# Designing a minibinder for the acetyltransferase YjcF

The target is the bacterial GNAT family acetyltransferase YjcF.

Target sequence: MKKTSNKSASLTQPTPNVRSKAHYQVKQVRWDSSEAVAIRQVRIAVFVEEQNVPREEEFDAIDPHAYHVVAYDANGQPCGTGRLYPDPFHPEWARIGRMAVLRGARGTGCGAAVMRALLAEAWKQGFRTVVLSAQVHAIGFYQRFGFVPYGAHYLDVNIPHQSMKLVMTHKPDEA

Starting minibinder: MNEEEEQEFRRLEKALKILIALGAEKGPEIKKSFEELLERLEKEKNIELIKEIIKEVKEIWKKVVK

Folding the sequences together gives this model.
């Protein structure tokens, strides 16, 4: 069976020891713009090079239709990204996926800045439920935003995953 | 439609476009069937119609998925 897996929340989060906070600028980047190279650079570095996802499997038919953000560091370099789209099988839910933070930016607030931007956009679009599939080692990161596990704990052949859900009852804080 | 219904319709429309794009990877016959369903929405922007179309797309999708 050769189903393209949904690489929703493959964020690798560092230890809980928080280093000094860094300031990140998070911007929407349209998939059909020249700035989309920043999305591809971060996803290639994290998923293709670090996690060994085949390059031809990393980008999918969802990408042209998703809302994408990129976090930039103080030097203007892209260091994190994520995407937001209506879950096509449950369109009342927003799905977050392709959460990626470059190794050098982990533990400095980059992933949190990306997440806050995506949650603010989900609210703006009228979503109140947000879902993702977390790699098990990253569950703690998502729990800080109020995501809770739901459904069966699932073991992918390579990496364990857990579906997580957030129900937003109040407008989320912006980054 | 009111603002809340327009916003819901836009979310459903995006979801349908994603389903169609994913289905197009399965073959041209599936793609054509989905495009014909989408044409029905161009004539009438209706929340009940788009929900019905999404259900039809999901049922077709289930029959083809392995």
């Amino acid at each position: 069976m050769k189903k393209t897996s949904n690489k929703s929340a493959s964020l690798t989060q560092p230890t809980p020891n928080v280093r000094s906070k860094a300031h990140y600028q998070v911007k929407q980047v349209r998939w059909d713009s020249s700035e989309a190279v920043a999305i591809r650079q971060v996803r290639i570095a994290v998923f293709v090079e670090e996690q060994n996802v085949p390059r031809e499997e990393e980008f999918d038919a969802i990408d042209p239709h998703a809302y994408h953000v990129v976090a930039y560091d103080a030097n203007g370099q892209p260091c994190g990204t994520g995407r937001l789209y209506p879950d096509p099988f449950h369109p009342e839910w927003a799905r977050i996926g392709r959460m990626a933070v470059l190794r050098g930016a982990r533990g400095t607030g980059c992933g949190a800045a990306v997440m806050r931007a995506l949650l603010a956009e989900a609210w703006k679009q009228g979503f109140r439920t947000v879902v993702l599939s977390a790699q098990v080692h990253a569950i703690g990161f998502y729990q800080r935003f109020g995501f809770v596990p739901y459904g069966a704990h699932y073991l992918d052949v390579n990496i364990p995953h857990q579906s997580m859900k957030l129900v937003m009852t109040h407008k989320p804080d912006e980054a | 439609m009111n603002e809340e219904e327009e916003q819901e319709f836009r979310r459903l429309e995006k979801a349908l476009k994603i389903l169609i794009a994913l289905g197009a990877e399965k073959g041209p016959e599936i793609k054509k069937s989905f495009e014909e369903l989408l044409e029905r929405l161009e004539k009438e922007k209706n929340i009940e119609l788009i929900k019905e179309i999404i259900k039809e797309v999901k049922e077709i999708w289930k029959k083809v998925v392995k």

All structures and effects on binding described here are computed, not measured in experiments.

## 1. Positions 7 and 15

Problem: What does Q7→N + A15→Y do to the starting binder, our first reference? In helix 1, Q7 hydrogen-bonds to the backbone of target K124 and touches Q125, while A15 sits against target P86 and P91.

Solution: The mutant scores far below the reference. N7 loses the hydrogen bond. Y15 gains one to the backbone of target P88, but binder L12, I18 and L19 each lose a contact, suggesting that the bulky ring displaces the helix.

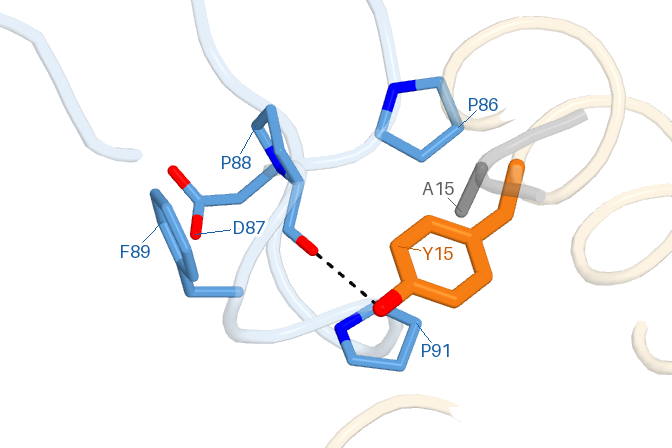
A15→Y near target P86, P88 and P91, with the old side chain gray, the new one orange and target residues blue. Dashes in these pictures mark polar contacts in a single prediction; the text counts only contacts that most of the models share.

## 2. Positions 7 and 61

Problem: How does Q7→L + W61→Y fare? Besides changing the glutamine beside target K124 and Q125, it replaces a helix 3 tryptophan resting on target F89.

Solution: The pair is predicted to be neutral. L7 touches Q125 without a hydrogen bond, and Y61 still meets F89. Binder K58 trades its F89 contacts for a salt bridge with target E92, so gains and losses may cancel.

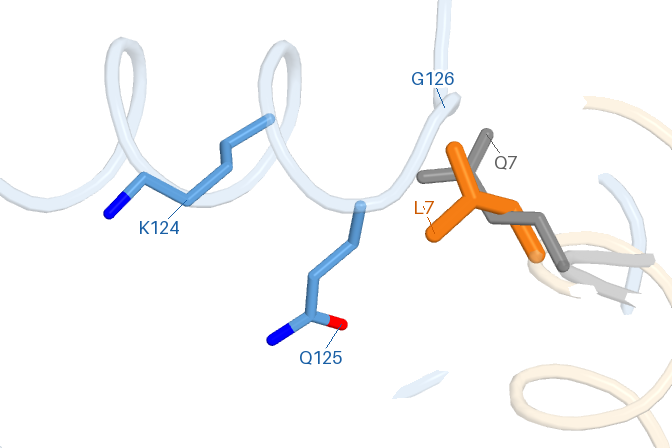
Q7→L beside target K124, Q125 and G126.

## 3. Positions 12 and 61

Problem: Binder L12 leans on target P91, and W61 on target F89. What follows from L12→I + W61→R?

Solution: This mutant underperforms in silico. Both new residues keep those partners, but binder K58 shifts from F89 to target H90, losing its backbone hydrogen bond. Arginine may suit the phenyl ring less than tryptophan does, though isoleucine could share the blame.

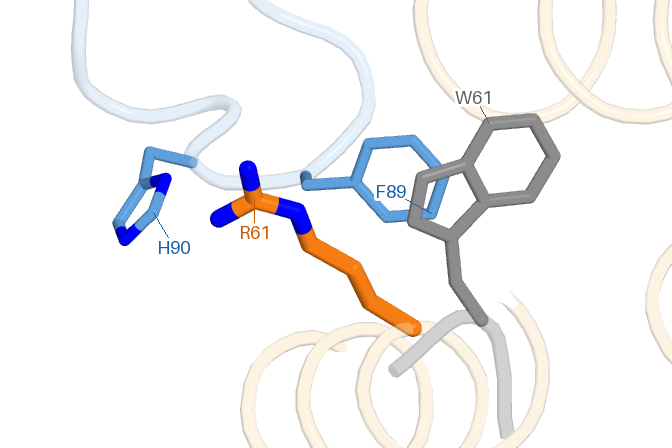
W61→R near target F89 and H90, with the old binder laid onto the new pose.

## 4. Positions 7 and 27

Problem: What about Q7→L + G27→A? Q7 contacts target K124 and Q125, whereas G27 lies in a binder loop with no lasting target contact.

Solution: The mutant scores above the reference and replaces it. L7 lies against Q125, and A27 stays off the target. Leucine may cover the glutamine's methylenes well, and alanine may stiffen the loop, but neither is tested alone.

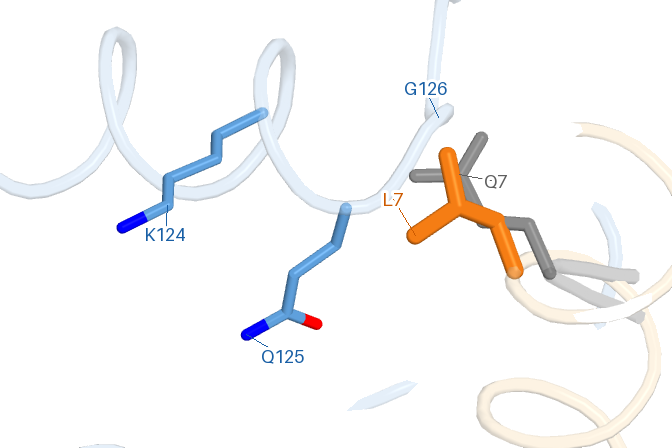
Q7→L next to target K124, Q125 and G126.

## 5. Positions 11 and 22

Problem: In helix 1, R11 hydrogen-bonds to the backbone of target Q125 and lies along G126 and F127, while L22 meets target I62. What does R11→I + L22→D do?

Solution: A much weaker binder is expected, and the model cannot place it reliably. Isoleucine's side chain cannot donate a hydrogen bond, and aspartate brings charge to a hydrophobic contact. Either could be costly.

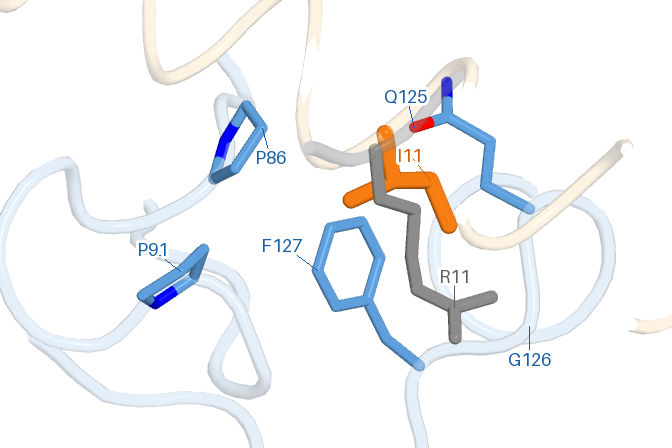
R11→I near target Q125, G126 and F127, with the mutant laid onto the earlier design's pose.

## 6. Positions 14 and 17

Problem: What happens with K14→S + K17→H? These helix 1 lysines respectively touch target P86 and graze target H65.

Solution: The score is essentially unchanged, so the reference stays. S14 still reaches P86, and H17 settles against H65. Apparently neither position needs a long, charged side chain.

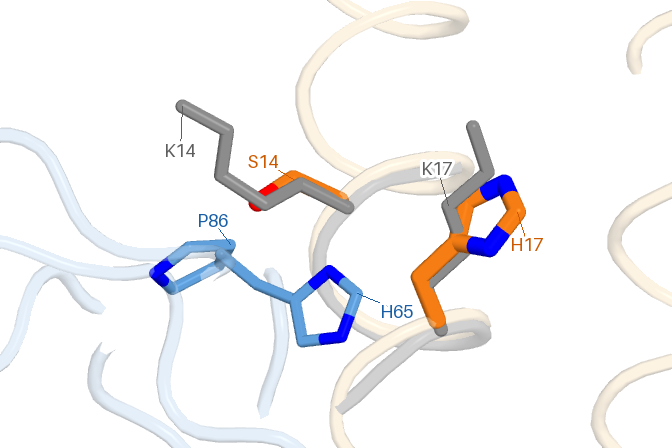
K14→S + K17→H beside target H65 and P86.

## 7. Positions 12 and 25

Problem: Binder L12 covers target P91, and E25, further along helix 1, skims target A61. How does L12→D + E25→R compare?

Solution: It is predicted to be strongly deleterious. D12 hardly reaches P91, R25 remains peripheral, and binder R11 moves its backbone hydrogen bond from target Q125 to G126. A carboxylate is probably a poor partner for proline's nonpolar ring.

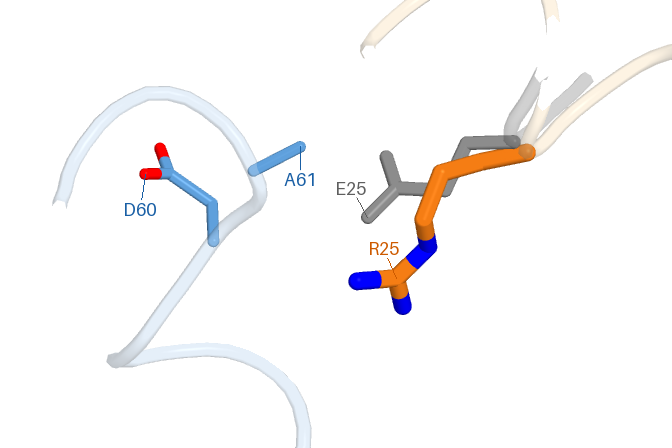
E25→R near target D60 and A61.

## 8. Positions 21 and 25

Problem: What is the effect of A21→K + E25→A? Both binder residues brush target A61, and A21 also brushes H65.

Solution: The mutant falls far below the reference. K21 makes the same faint contacts, and A25 has no stable one. These small differences do not explain the drop.

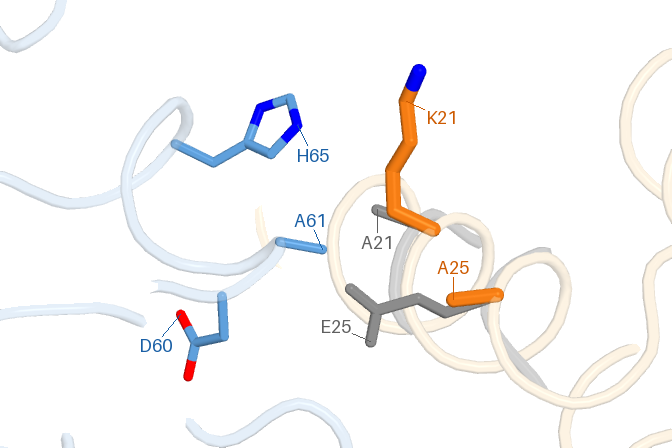
A21→K + E25→A near target D60, A61 and H65.

## 9. Positions 15 and 17

Problem: Binder A15 nestles against target P86 and P91, while K17 only grazes target H65. Where does A15→D + K17→N lead?

Solution: It underperforms badly in silico, with no trustworthy binding pose. Burying aspartate against two prolines is a plausible cause, and both new residues also favor helices less than the originals.

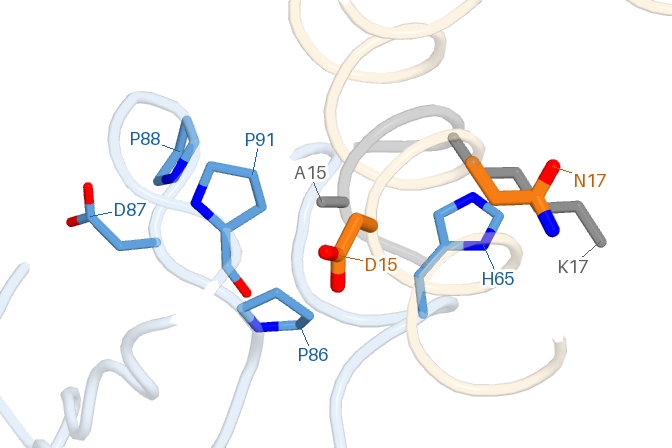
A15→D + K17→N near target H65, P86 and P91.

## 10. Positions 17 and 21

Problem: Binder K17 and A21 lie at the fringe of target H65, with A21 also near A61. What does K17→E + A21→M bring?

Solution: The mutant is expected to be a weaker binder. M21 now presses against H65, while E17 stays marginal. The added contact does not account for the loss; crowding or the charge reversal might.

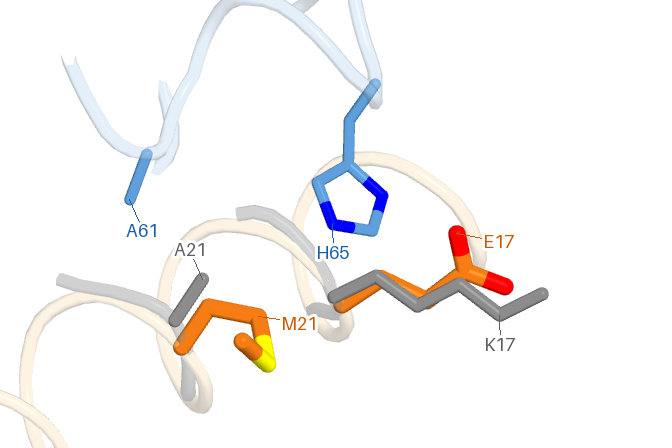
K17→E + A21→M beside target A61 and H65.

## 11. Positions 14 and 42

Problem: How does K14→T + E42→G perform? Binder K14 touches target P86, and E42 occupies a loop without persistent target contacts.

Solution: The pair is predicted to be beneficial and becomes the reference. T14 contacts both H65 and P86, and binder K17 closes onto H65. Compact threonine may let the helix sit more snugly, although G42 could contribute by relaxing its loop.

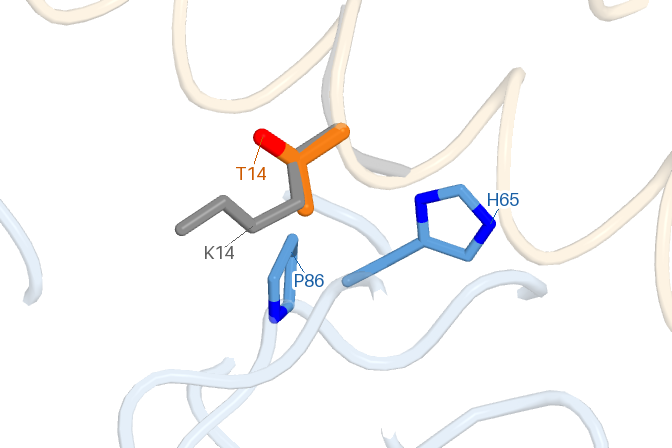
K14→T beside target H65 and P86.

## 12. Positions 54 and 59

Problem: Neither I54 nor E59, both in binder helix 3, consistently reaches the target. What comes of I54→L + E59→K?

Solution: The mutant scores level with the reference and is not kept. L54 just brushes target P88 and P91, and K59 stays clear. Both are probably too peripheral to matter much.

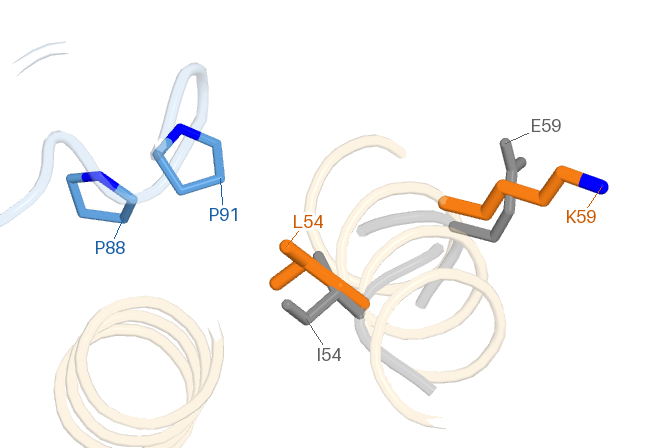
I54→L + E59→K, shown with target P88 and P91.

## 13. Positions 7 and 12

Problem: Binder L7 rests on target Q125, and L12 on target P91. What does L7→A + L12→A change?

Solution: It scores below the reference. A7 scarcely reaches Q125, and A12 lets go of P91. At least one leucine likely supplies useful nonpolar surface that a methyl group cannot replace.

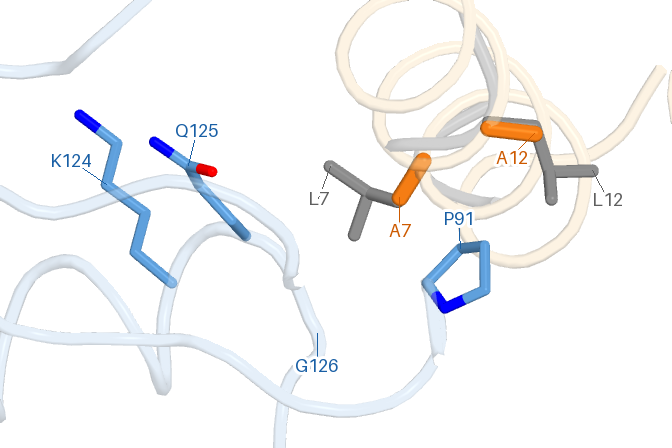
L7→A + L12→A near target P91 and Q125.

## 14. Positions 15 and 18

Problem: Binder A15 faces target P86 and P91, while I18 sits among target I62, H65, Y85 and P88. What results from A15→V + I18→Y?

Solution: Predicted binding is much weaker. V15 additionally touches P88, and Y18 hydrogen-bonds to the backbone of P86. However, binder L19 loses target P88 and F89, and R11 loses G126. The extra bulk seems to disturb a close fit.

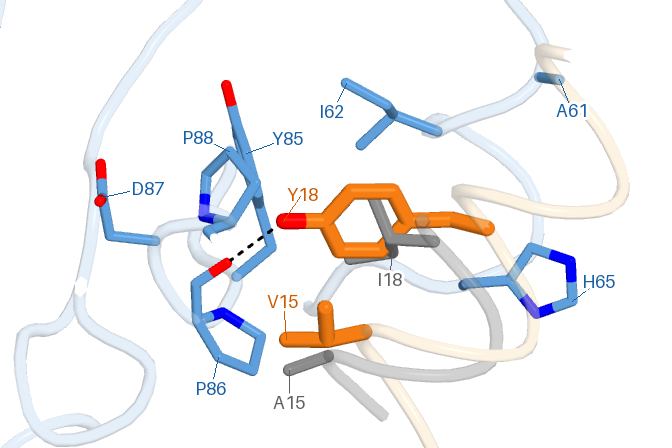
A15→V + I18→Y among target I62, H65, Y85, P86 and P88.

## 15. Positions 11 and 17

Problem: Binder R11 engages target Q125, G126 and F127, and K17 lies against target H65. How does the swap R11→K + K17→R fare?

Solution: It is neutral in silico and is not adopted. K11 keeps G126 and F127, hydrogen-bonding to the backbone of G126 instead of Q125. R17 loosens from H65, and binder A15 loses target P86. Lysine can apparently stand in as a long donor here.

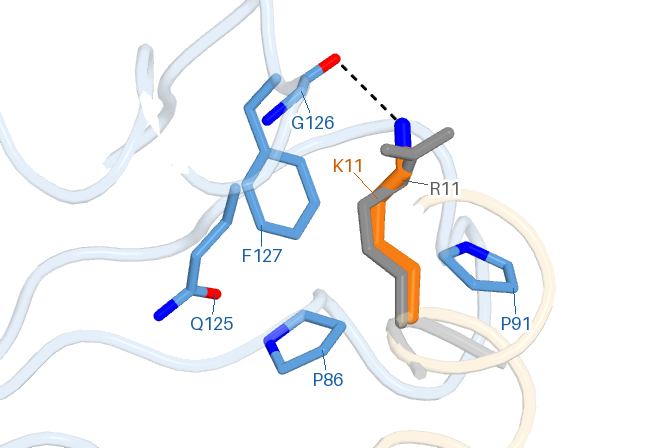
R11→K near target Q125, G126 and F127.

## 16. Positions 21 and 22

Problem: What about A21→L + L22→Y? Binder A21 skirts target A61 and H65, and L22 contacts target I62.

Solution: The pair is predicted to be highly deleterious. L21 meets H65, while Y22 keeps I62 and hydrogen-bonds to the backbone of target T4. The new contacts leave the loss unexplained, though this end of the helix may have little spare room.

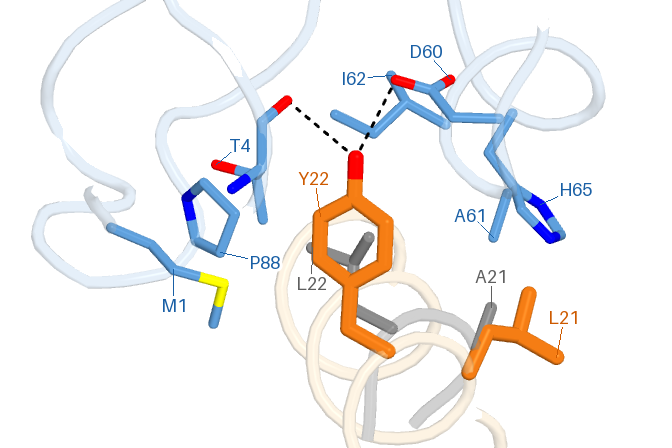
A21→L + L22→Y near target T4, I62 and H65.

## 17. Positions 7 and 11

Problem: Binder L7 touches target Q125, and R11 bonds to that residue's backbone while lying along G126 and F127. What does L7→F + R11→K do?

Solution: The mutant underperforms the reference in silico. F7 keeps Q125, but K11 retains only F127, with no hydrogen bond, and binder A15 loses target P86. Since lysine is tolerated in mutant 15, phenylalanine or this particular pairing may be responsible.

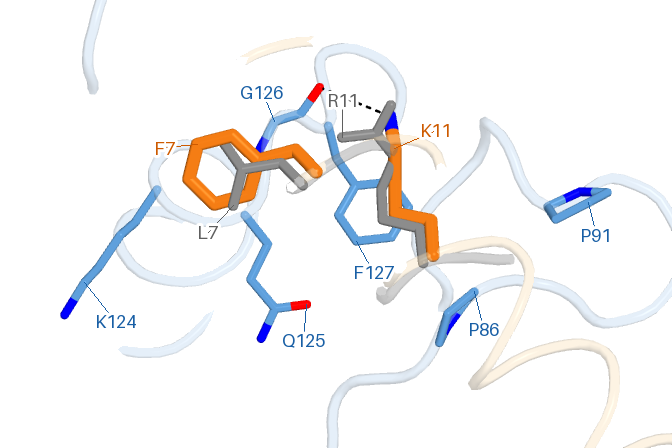
L7→F + R11→K near target Q125, G126 and F127.

## What YjcF wants from a binder

The best design is mutant 11, carrying Q7→L + K14→T + G27→A + E42→G. It has a confidently modelled interface and is expected to be a stronger binder than the starting design.

Final minibinder: MNEEEELEFRRLETALKILIALGAEKAPEIKKSFEELLERLGKEKNIELIKEIIKEVKEIWKKVVK

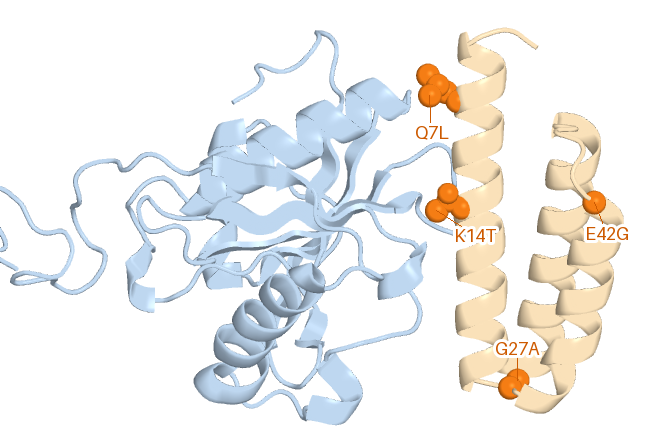
The final complex, with the target pale blue, the binder pale orange and side chains that differ from the start as orange spheres.

Substitutions come in pairs, so preferences at single positions are inferences. The predictions favor a closely fitting, largely nonpolar face on helix 1 against the target's P86–P91 loop: leucine at binder positions 12 and 19, a small alanine at 15, and isoleucine at 18. Binder L22 extends this face to target I62.

At one end, they favor leucine at 7 against target Q125 and a long donor at 11, preferably arginine, for the backbone nearby. Threonine at 14 suits target H65 and P86, while 17 accepts lysine, histidine or arginine. From helix 3, K58 and an aromatic residue at 61 hold target F89.

The predictions argue against aspartate at 12, 15 or 22, larger side chains at 15 or 21, and tyrosine at 18 or 22. On this surface, extra contacts appear to matter less than preserving the helix's close fit.